The target is a BACK domain-containing protein of the BPM/SPOP family from grasses (Poaceae). The site is a mostly helical surface, with a hydrophobic patch in the middle and charged side chains around it.

Target sequence: MDQHEESAMAQHRLVAADRYALERLKLICEEELCNCIDTSSVATILALAEQHHCHELKAACLVFLSSPNNLDAAIESEGFEFLTKSCPGVIKDLLKSQVAPSILGKRKSGA

The binder is a nanobody, starting from this sequence: QWQLVESGGGLVQAGGSLRLSCTASGFTFLIILMAWYRQTAGNEREWVAFINLRGLINYAKSVKGRFTISRDNAKNTVYLQMNSLKPEDTAVYYCATVTIDDDGERDSHWGQGTPVTVSS

Folding the sequences together gives this model.
């Protein structure tokens, strides 16, 4: 089973697990989807993580996308249109993730 | 008062190894993910690897098979074992955390960085 097919199956399982409140299965699906994060899949995975309140999976997607090369490639993916239509609020999260690590993305030391 | 303290950087010959450490302390909110990034001269930062609360791991394609991230929960420390180092791995390596507060808001925190130089 190739990477694309594995990602799609894990996505379907995540939706079902959330719908039926199968918390352990949902966590297993989040783990599988984290392993499937790449430039072609991340936008779709991020949309699902937002829609199904998968905080750790969302964080993983945003960390992956905080690299400009990854973001540039993900914008070209088919899943990016789905993300922007279904989760317009996540765009603010993406913009925040692009802040330079040494200056702006840091909470104050000692705060 | 939170802190992220990186260590383990330095000068190494191509083919060599280094182990980076990052210790998190003073965080009031739950750390849900720890990550390593690197930044080369003249470029934007690049994600390298992450590890989440449950030990789930992923790597950037350029380092997969050569780098290993791990975590010591008792010490609240994450490690990056870097093997088979190449000159293109030369960068300042940054440790980062993602926290989640009581309202579900995420925040990112960054260390000061530890420089790594790989000479040919």
């Amino acid at each position: 089973m190739d990477q694309h097919e594995e990602s799609a199956m894990a996505q379907h399982r995540l939706v079902a697990a959330d719908r039926y409140a199968l918390e352990r299965l949902k966590l297993i699906c989040e783990e599988e989807l984290c392993n499937c994060i790449d430039t072609s899949s991340v936008a779709t995975i991020l949309a699902l993580a937002e829609q199904h309140h998968c905080h750790e999976l969302k964080a993983a997607c945003l960390v992956f996308l905080s690299s400009p090369n990854n973001l540039d490639a993900a914008i070209e993916s088919e899943g990016f249109e789905f993300l922007t239509k279904s989760c317009p609020g996540v765009i603010k999260d993406l913009l925040k993730s692009q802040v330079a690590p040494s200056i702006l993305g840091k909470r104050k030391s000692g705060a | 008062q939170w802190q992220l303290v990186e260590s383990g950087g330095g000068l190494v010959q191509a083919g060599g190894s280094l182990r980076l450490s990052c210790t998190a302390s003073g965080f009031t909110f739950l750390i849900i993910l720890m990550a390593w990034y690197r930044q080369t001269a003249g470029n934007e930062r690049e994600w390298v690897a992450f590890i989440n609360l449950r030990g789930l791991i992923n790597y950037a394609k350029s380092v997969k098979g050569r780098f290993t991230i791990s975590r010591d929960n008792a010490k609240n420390t994450v490690y990056l074992q870097m093997n088979s180092l190449k000159p293109e791995d030369t960068a300042v390596y940054y440790c980062a955390t993602v926290t989640i507060d009581d309202d579900g808001e995420r925040d990112s925190h960054w260390g000061q960085g530890t420089p790594v130089t790989v000479s040919s």

All the structures and binding outcomes here are computed rather than measured. Numbering runs sequentially along each chain and follows no antibody scheme. At the start, the binder's CDR1 covers target Ala59, Ala60 and Val63, CDR2 lies against target Cys34 and Glu56, and CDR3 reaches target His55 and Lys58.

The first variant changes leucine 33 to tryptophan in CDR1 and arginine 106 to glutamate in CDR3. Leu33 rests on target Ala59, Ala60 and Val63, while Arg106 forms a salt bridge with target Asp93 and lies against the like-charged Lys58. Compared with the starting design, this variant ranks lower for predicted binding. It has no reliable pose, so its contacts can't be read. Tryptophan may be too bulky here, but the two changes can't be separated.

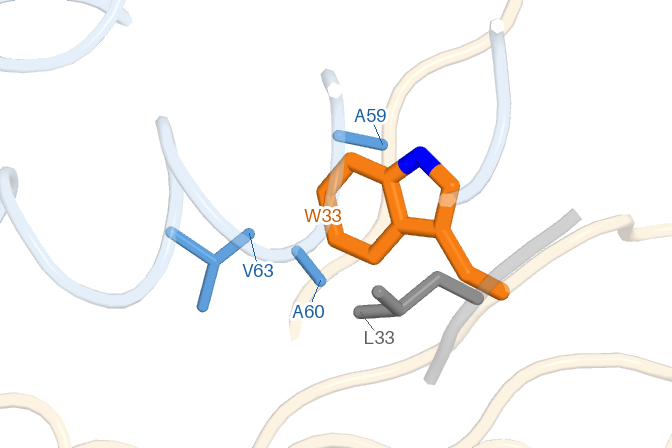
Leucine 33 to tryptophan, with the old side chain in gray, the new one in orange, and target Ala59, Ala60 and Val63 in blue. These views use one predicted model apiece and draw its polar contacts as dashes; some don't hold up in repeat predictions, and the text doesn't count them.

Next is valine 98 to histidine, at a CDR3 position that only grazes target Ala59 and Val63. With this change, predicted binding suffers, and the binder's placement becomes uncertain. A larger, polar ring probably fits poorly beside those nonpolar side chains.

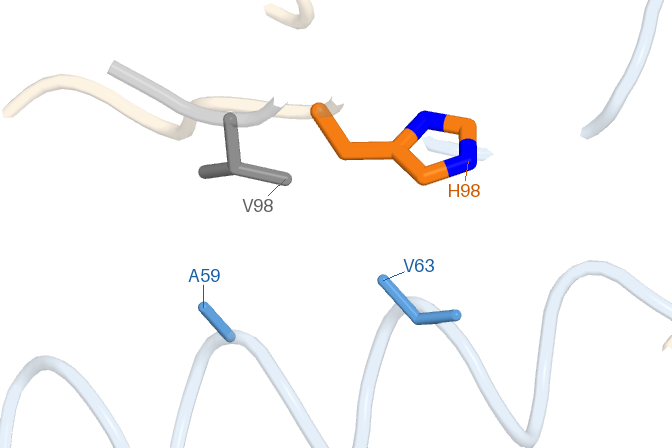
Valine 98 to histidine beside target Ala59 and Val63.

Another variant changes aspartate 107 to glutamate and histidine 109 to glutamate. Neither original CDR3 residue has a consistent contact with the target. Owing to the pair, the modelled complex weakens and has no dependable pose. The contacts don't explain why.

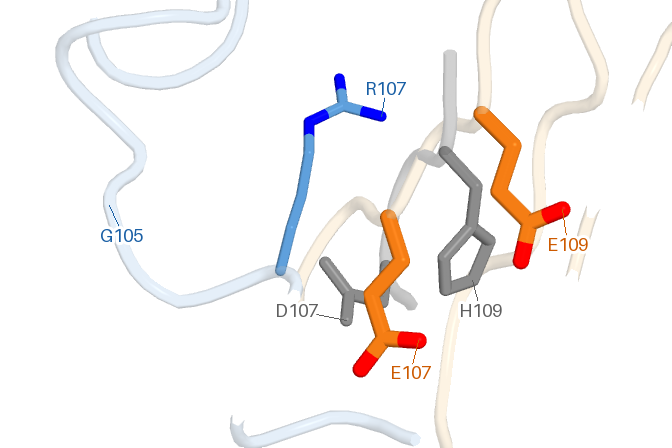
Aspartate 107 to glutamate and histidine 109 to glutamate, with target Gly105 and Arg107.

Leucine 33 to valine shortens the CDR1 side chain that covers target Ala59, Ala60 and Val63. If we introduce it, we can expect looser binding. No clear pose emerges, but valine is also hydrophobic, so the likely problem is reach or shape: it is a carbon shorter and branches closer to the backbone.

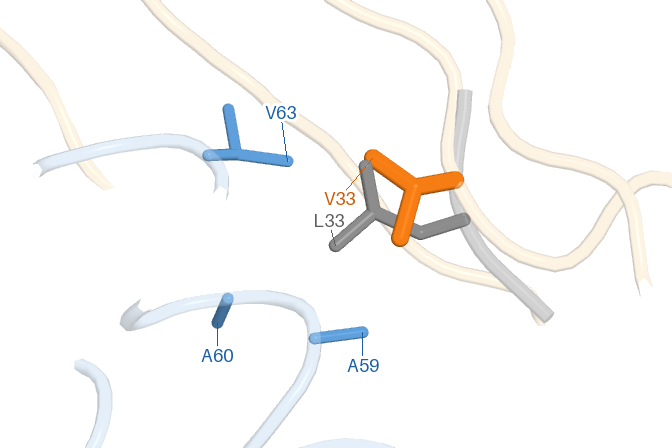
Leucine 33 to valine, with target Ala59, Ala60 and Val63.

In CDR2, asparagine 52 to arginine comes with leucine 56 to histidine. Asn52 hydrogen-bonds to target Glu56, and binder Leu56 leans on target Glu31 and Cys34. The model says the pair weakens the interface, and it can't place the binder with confidence. Arginine near a glutamate looks attractive on paper, but it may be too long for this spot, and the histidine could also be responsible.

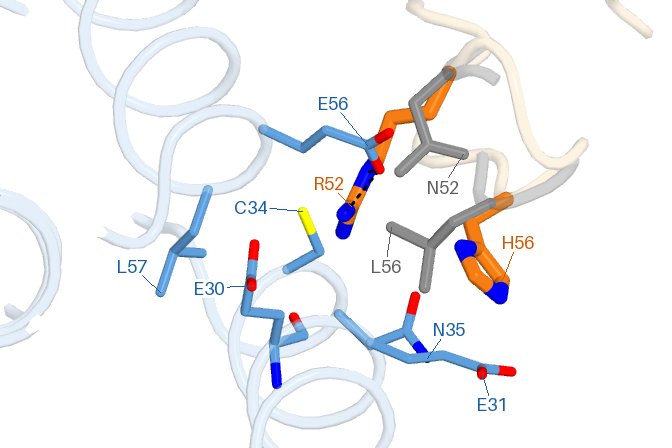
Asparagine 52 to arginine and leucine 56 to histidine, with target Glu30, Glu31, Cys34 and Glu56.

Arginine 54 to isoleucine in CDR2 and arginine 106 to valine in CDR3 make two charged positions hydrophobic. Arg54 forms a salt bridge with target Glu56, and Arg106 forms one with target Asp93. Against the starting design, still the best design so far, the variant ranks lower for predicted binding. Its geometry is unresolved. Neither replacement can form a salt bridge, a plausible cost that can't be assigned to one position.

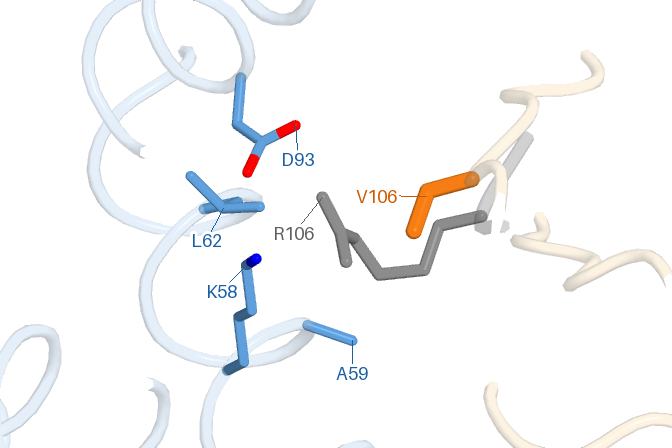
Arginine 106 to valine, overlaid on the earlier design's pose, with target Lys58, Ala59, Leu62 and Asp93.

Leucine 33 to phenylalanine puts an aromatic ring where CDR1 meets target Ala59, Ala60 and Val63. Here computed binding suffers, with no trustworthy pose to inspect. Since both a smaller and a larger hydrophobic residue do worse, the patch seems to prefer leucine's particular shape.

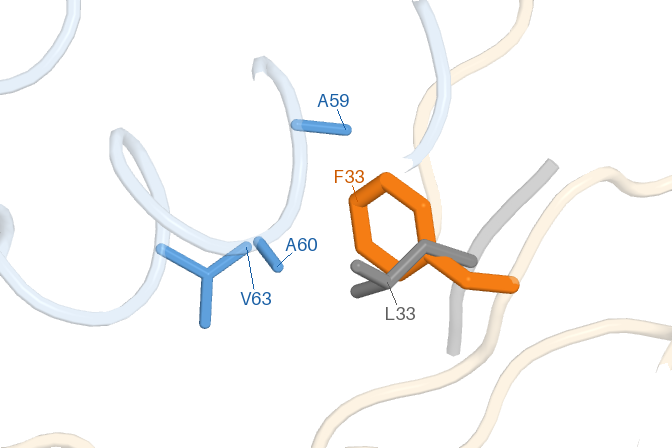
Leucine 33 to phenylalanine, with target Ala59, Ala60 and Val63.

Valine 98 to phenylalanine enlarges the CDR3 residue that brushes target Ala59 and Val63. As a result, the predicted complex weakens and its arrangement is uncertain. Phenylalanine is nonpolar yet loses out as histidine does, which suggests there is little room for a ring.

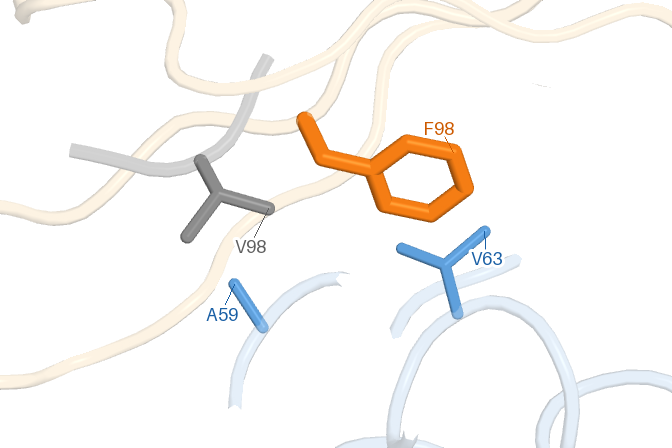
Valine 98 to phenylalanine beside target Ala59 and Val63.

Phenylalanine 29 to tyrosine in CDR1 is paired with leucine 56 to arginine in CDR2. Phe29 has no regular target partner, whereas Leu56 touches target Glu31 and Cys34. If we make both changes, the prediction is looser binding, without a settled pose. Position 56 is the likelier cause because it sits in the interface, though an indirect effect of the tyrosine is possible.

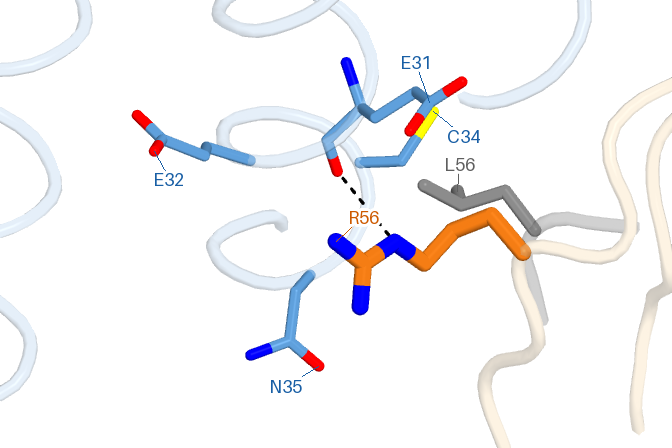
Leucine 56 to arginine, with target Glu31, Glu32, Cys34 and Asn35.

The next pair is leucine 33 to alanine and serine 108 to phenylalanine. Leu33 covers target Ala59, Ala60 and Val63, while Ser108 in CDR3 only just reaches target Lys106. According to the model, the pair weakens the interface and leaves the pose in doubt. Alanine removes most of the side chain at a sensitive position, which could mask whatever the phenylalanine does.

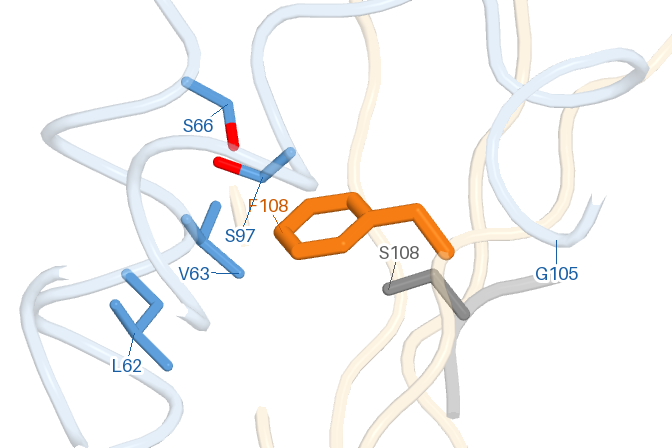
Serine 108 to phenylalanine, with target Leu62, Val63, Ser66 and Ser97.

Another variant combines arginine 106 to leucine with serine 108 to phenylalanine, both in CDR3. Arg106 bridges to target Asp93 while sitting close to the positive Lys58, and Ser108 makes hardly any contact. Benchmarked against the starting design, this variant ranks far higher for predicted binding and becomes the best design so far.

Leu106 lies against target Lys58 and Ala59 and makes a backbone hydrogen bond to target Lys96. Phe108 settles onto target Leu62, Val63 and Ser97. Elsewhere, binder Ile32 reaches target His55, and binder Glu105 and Asp107 form salt bridges with target Lys92 and Lys96, respectively. The gain plausibly comes from relieving charge repulsion while covering more hydrophobic surface, although neither change is tested alone.

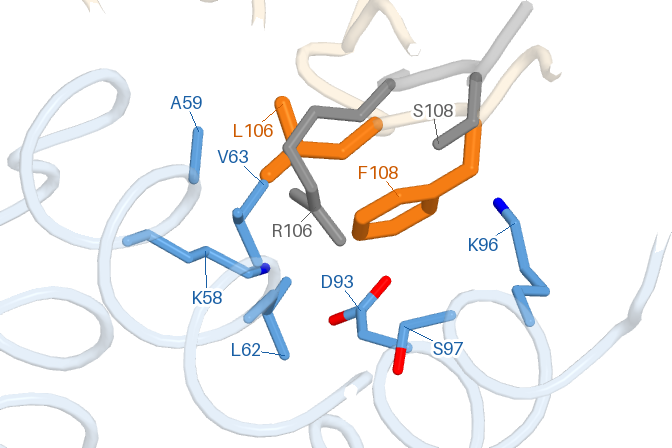
Arginine 106 to leucine and serine 108 to phenylalanine, with target Lys58, Ala59, Leu62, Val63, Lys96 and Ser97.

On that background, phenylalanine 108 to tyrosine adds a hydroxyl to the ring touching target Leu62, Val63 and Ser97. With tyrosine, predicted binding suffers, so Phe108 stays. The new ring keeps target Leu62 and Ser97 but trades Val63 for Lys96. A hydroxyl is costly to bury without a partner, and it may draw the ring away from the hydrophobic patch.

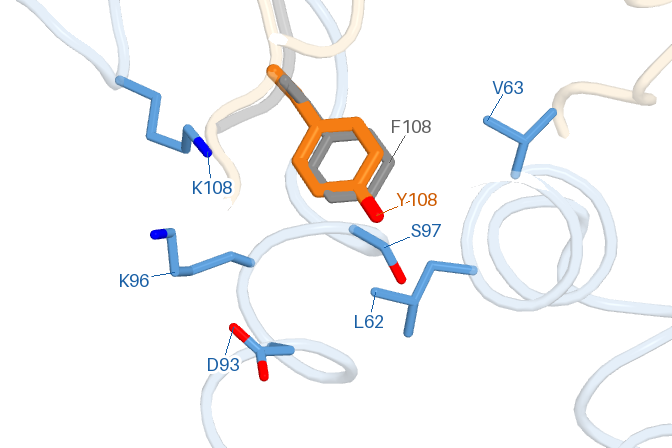
Phenylalanine 108 to tyrosine, with target Leu62, Val63, Lys96 and Ser97.

Arginine 54 to glycine removes a CDR2 side chain that now touches target Leu27 and pairs with target Glu56. Owing to this change, the computed complex weakens, and arginine is kept. Gly54 makes a backbone hydrogen bond to Glu56, and binder Asn52 gains packing against the same residue. These apparently don't make up for the lost salt bridge and side-chain contact.

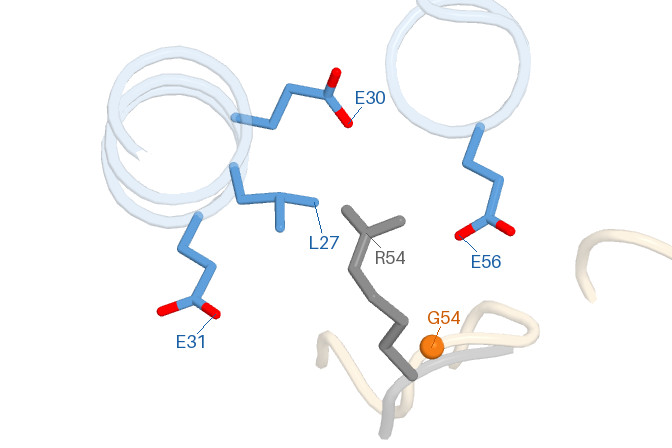
Arginine 54 to glycine, with target Leu27, Glu30, Glu31 and Glu56.

Isoleucine 57 to leucine in CDR2 comes with glycine 104 to asparagine in CDR3. The old residues only skim target Asn35 and His55, respectively. If we introduce both, we can expect tighter binding, and this becomes the best design so far. Asn104 now rests against His55, while binder Leu57 still scarcely meets Asn35. Binder Phe50 also picks up target Ile37 and regains the Cys34 contact it has in the starting design. The benefit could come from the new His55 contact, a small shift in CDR2, or both.

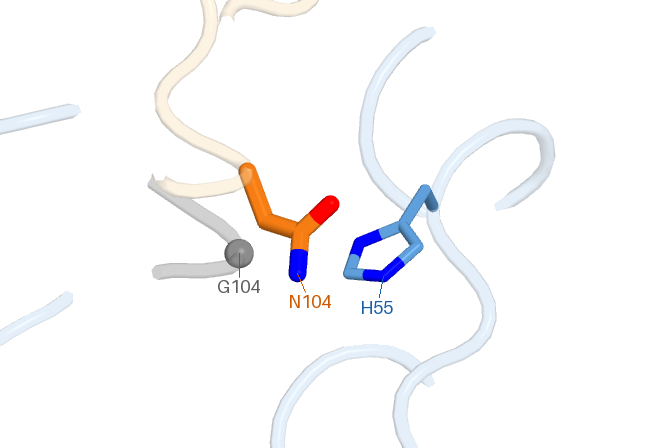
Glycine 104 to asparagine beside target His55.

Next come asparagine 58 to valine in CDR2 and valine 98 to aspartate in CDR3. Asn58 hydrogen-bonds to the backbone of target Cys34, and Val98 now sits against target Ala59. The model says the pair greatly weakens the interface, so neither is kept. There is no reliable pose, but both are reasonable suspects: valine's side chain can't hydrogen-bond, and aspartate brings a charge to a nonpolar spot.

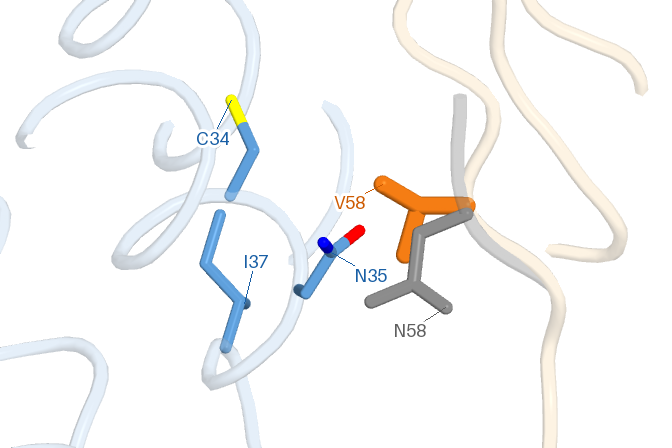
Asparagine 58 to valine, overlaid on the earlier design's pose, with target Cys34, Asn35 and Ile37.

Arginine 54 to methionine replaces CDR2's salt-bridge partner for target Glu56 with a long, neutral side chain. Set against the best design so far, it ranks far lower for predicted binding, yields no convincing pose and is dropped. Together with the glycine result, this suggests that arginine's charged tip matters and length alone can't replace it.

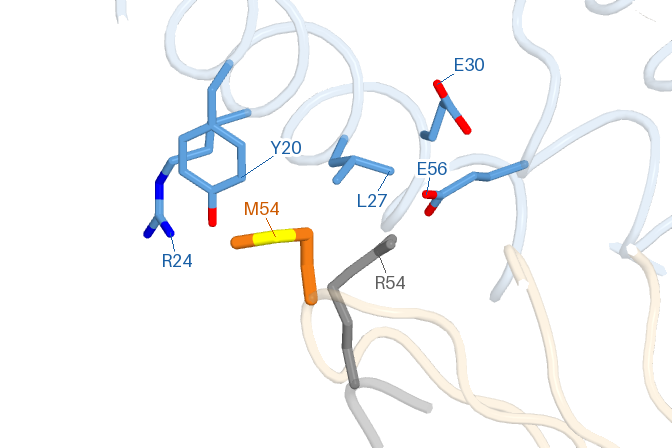
Arginine 54 to methionine, with target Tyr20, Arg24, Leu27, Glu30 and Glu56.

Alanine 35 to isoleucine in CDR1 is combined with leucine 56 to arginine in CDR2. Ala35 lightly touches target Val63, and Leu56 lies on target Glu31. For this pair, predicted binding suffers, and neither change is carried forward.

Several contacts do appear. Ile35 meets target Val63, Arg56 touches target Asn35, binder Arg54 and Arg56 both bridge to target Glu31, and binder Trp47 hydrogen-bonds to target Ser67. However, binder Leu33 loses target Ala60, and binder Tyr37 loses both its packing against target Val63 and its hydrogen bond to that residue's backbone. The likely lesson is that new polar contacts at the edge don't repay a disturbed centre.

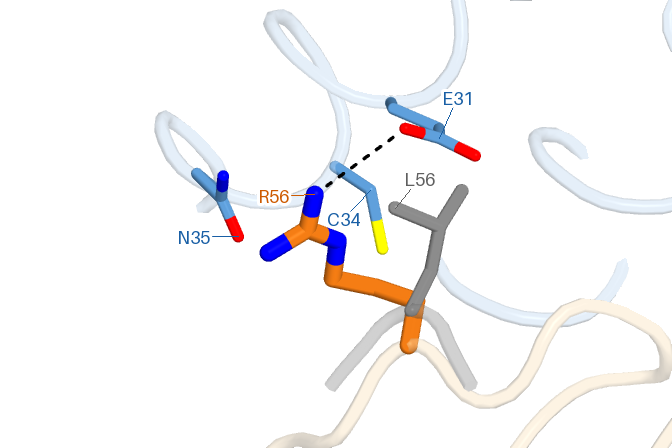
Leucine 56 to arginine, with target Glu31, Cys34 and Asn35.

Asparagine 52 to serine shortens the CDR2 residue that hydrogen-bonds to target Glu56. Owing to this change, the modelled complex strengthens, making it the best design so far. Ser52 keeps the hydrogen bond and also fits against Glu56. Binder Arg54 gains packing and a backbone hydrogen bond with that glutamate, plus a salt bridge to target Glu30. The smaller side chain probably lets the loop sit closer to the target.

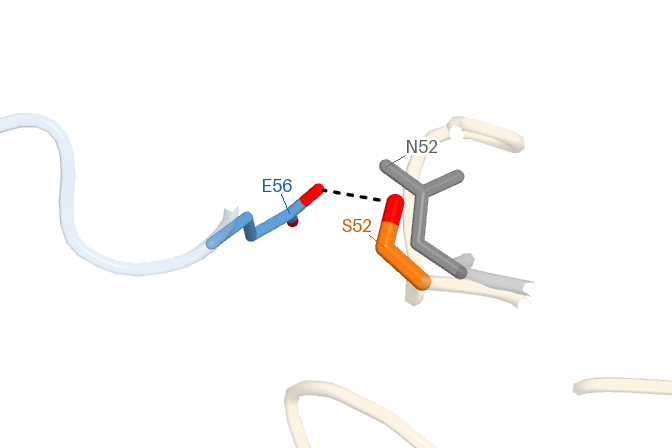
Asparagine 52 to serine beside target Glu56.

Serine 52 to histidine puts a ring in place of the hydroxyl that bonds to target Glu56. If we introduce it, the prediction is much looser binding, so serine stays. His52 still touches Glu56 but makes no hydrogen bond to it. Binder Arg54 loses its backbone bond to Glu56 and binder Ile32 loses target His55, although binder Phe108 gains contact with target Val63. The ring seems to push the loop away, consistent with a preference for a small residue here.

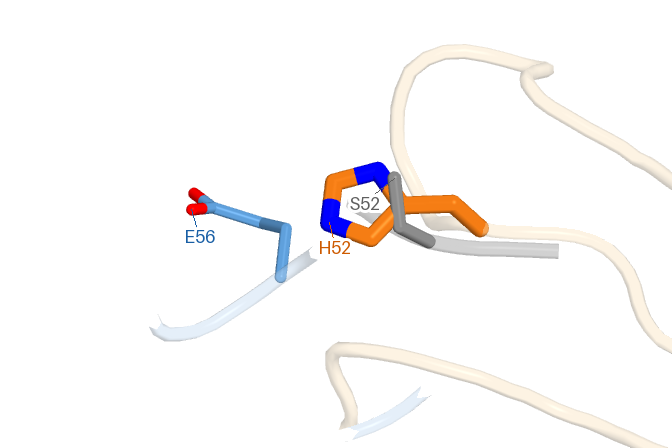
Serine 52 to histidine beside target Glu56.

The best design overall carries asparagine 52 to serine, isoleucine 57 to leucine, glycine 104 to asparagine, arginine 106 to leucine and serine 108 to phenylalanine. It ranks far above the start for predicted binding, and its interface is modelled with confidence.

Final sequence: QWQLVESGGGLVQAGGSLRLSCTASGFTFLIILMAWYRQTAGNEREWVAFISLRGLLNYAKSVKGRFTISRDNAKNTVYLQMNSLKPEDTAVYYCATVTIDDDNELDFHWGQGTPVTVSS

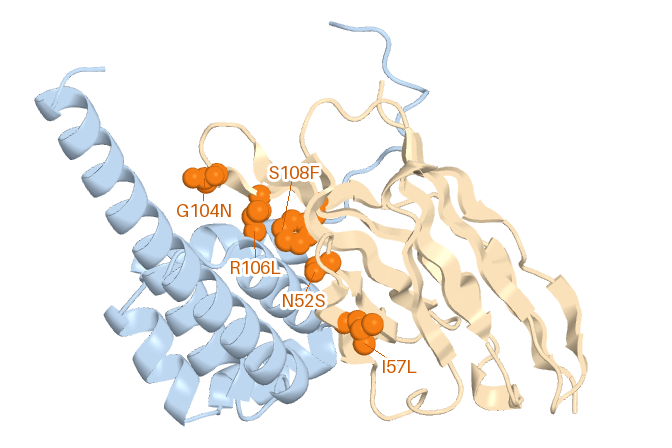
The whole final complex, with the target in pale blue, the binder in pale orange and the side chains that differ from the start as orange spheres.

For this target, the predictions favor a closely fitted hydrophobic centre over target Ala59, Ala60 and Val63. On the binder, that means leucine at 33 and a compact valine at 98, supported by Ile32 and the aromatic Tyr37, Trp47 and Phe50, whose roles are inferred from contacts alone. In CDR3, they favor Leu106 and Phe108 together, extending nonpolar contact to target Lys58 and Leu62, with binder Ile100 and Asn104 against target His55.

In CDR2, the predictions favor a small hydrogen-bonding residue at 52 and arginine at 54, both facing target Glu56. Binder Leu56 and Asn58 also look worth keeping, though they are only changed in pairs. The things to avoid are rings at binder positions 52 and 98, resizing Leu33, removing the charge at 54, adding a hydroxyl to Phe108, and gaining contacts at the edge at the expense of the packing around target Val63.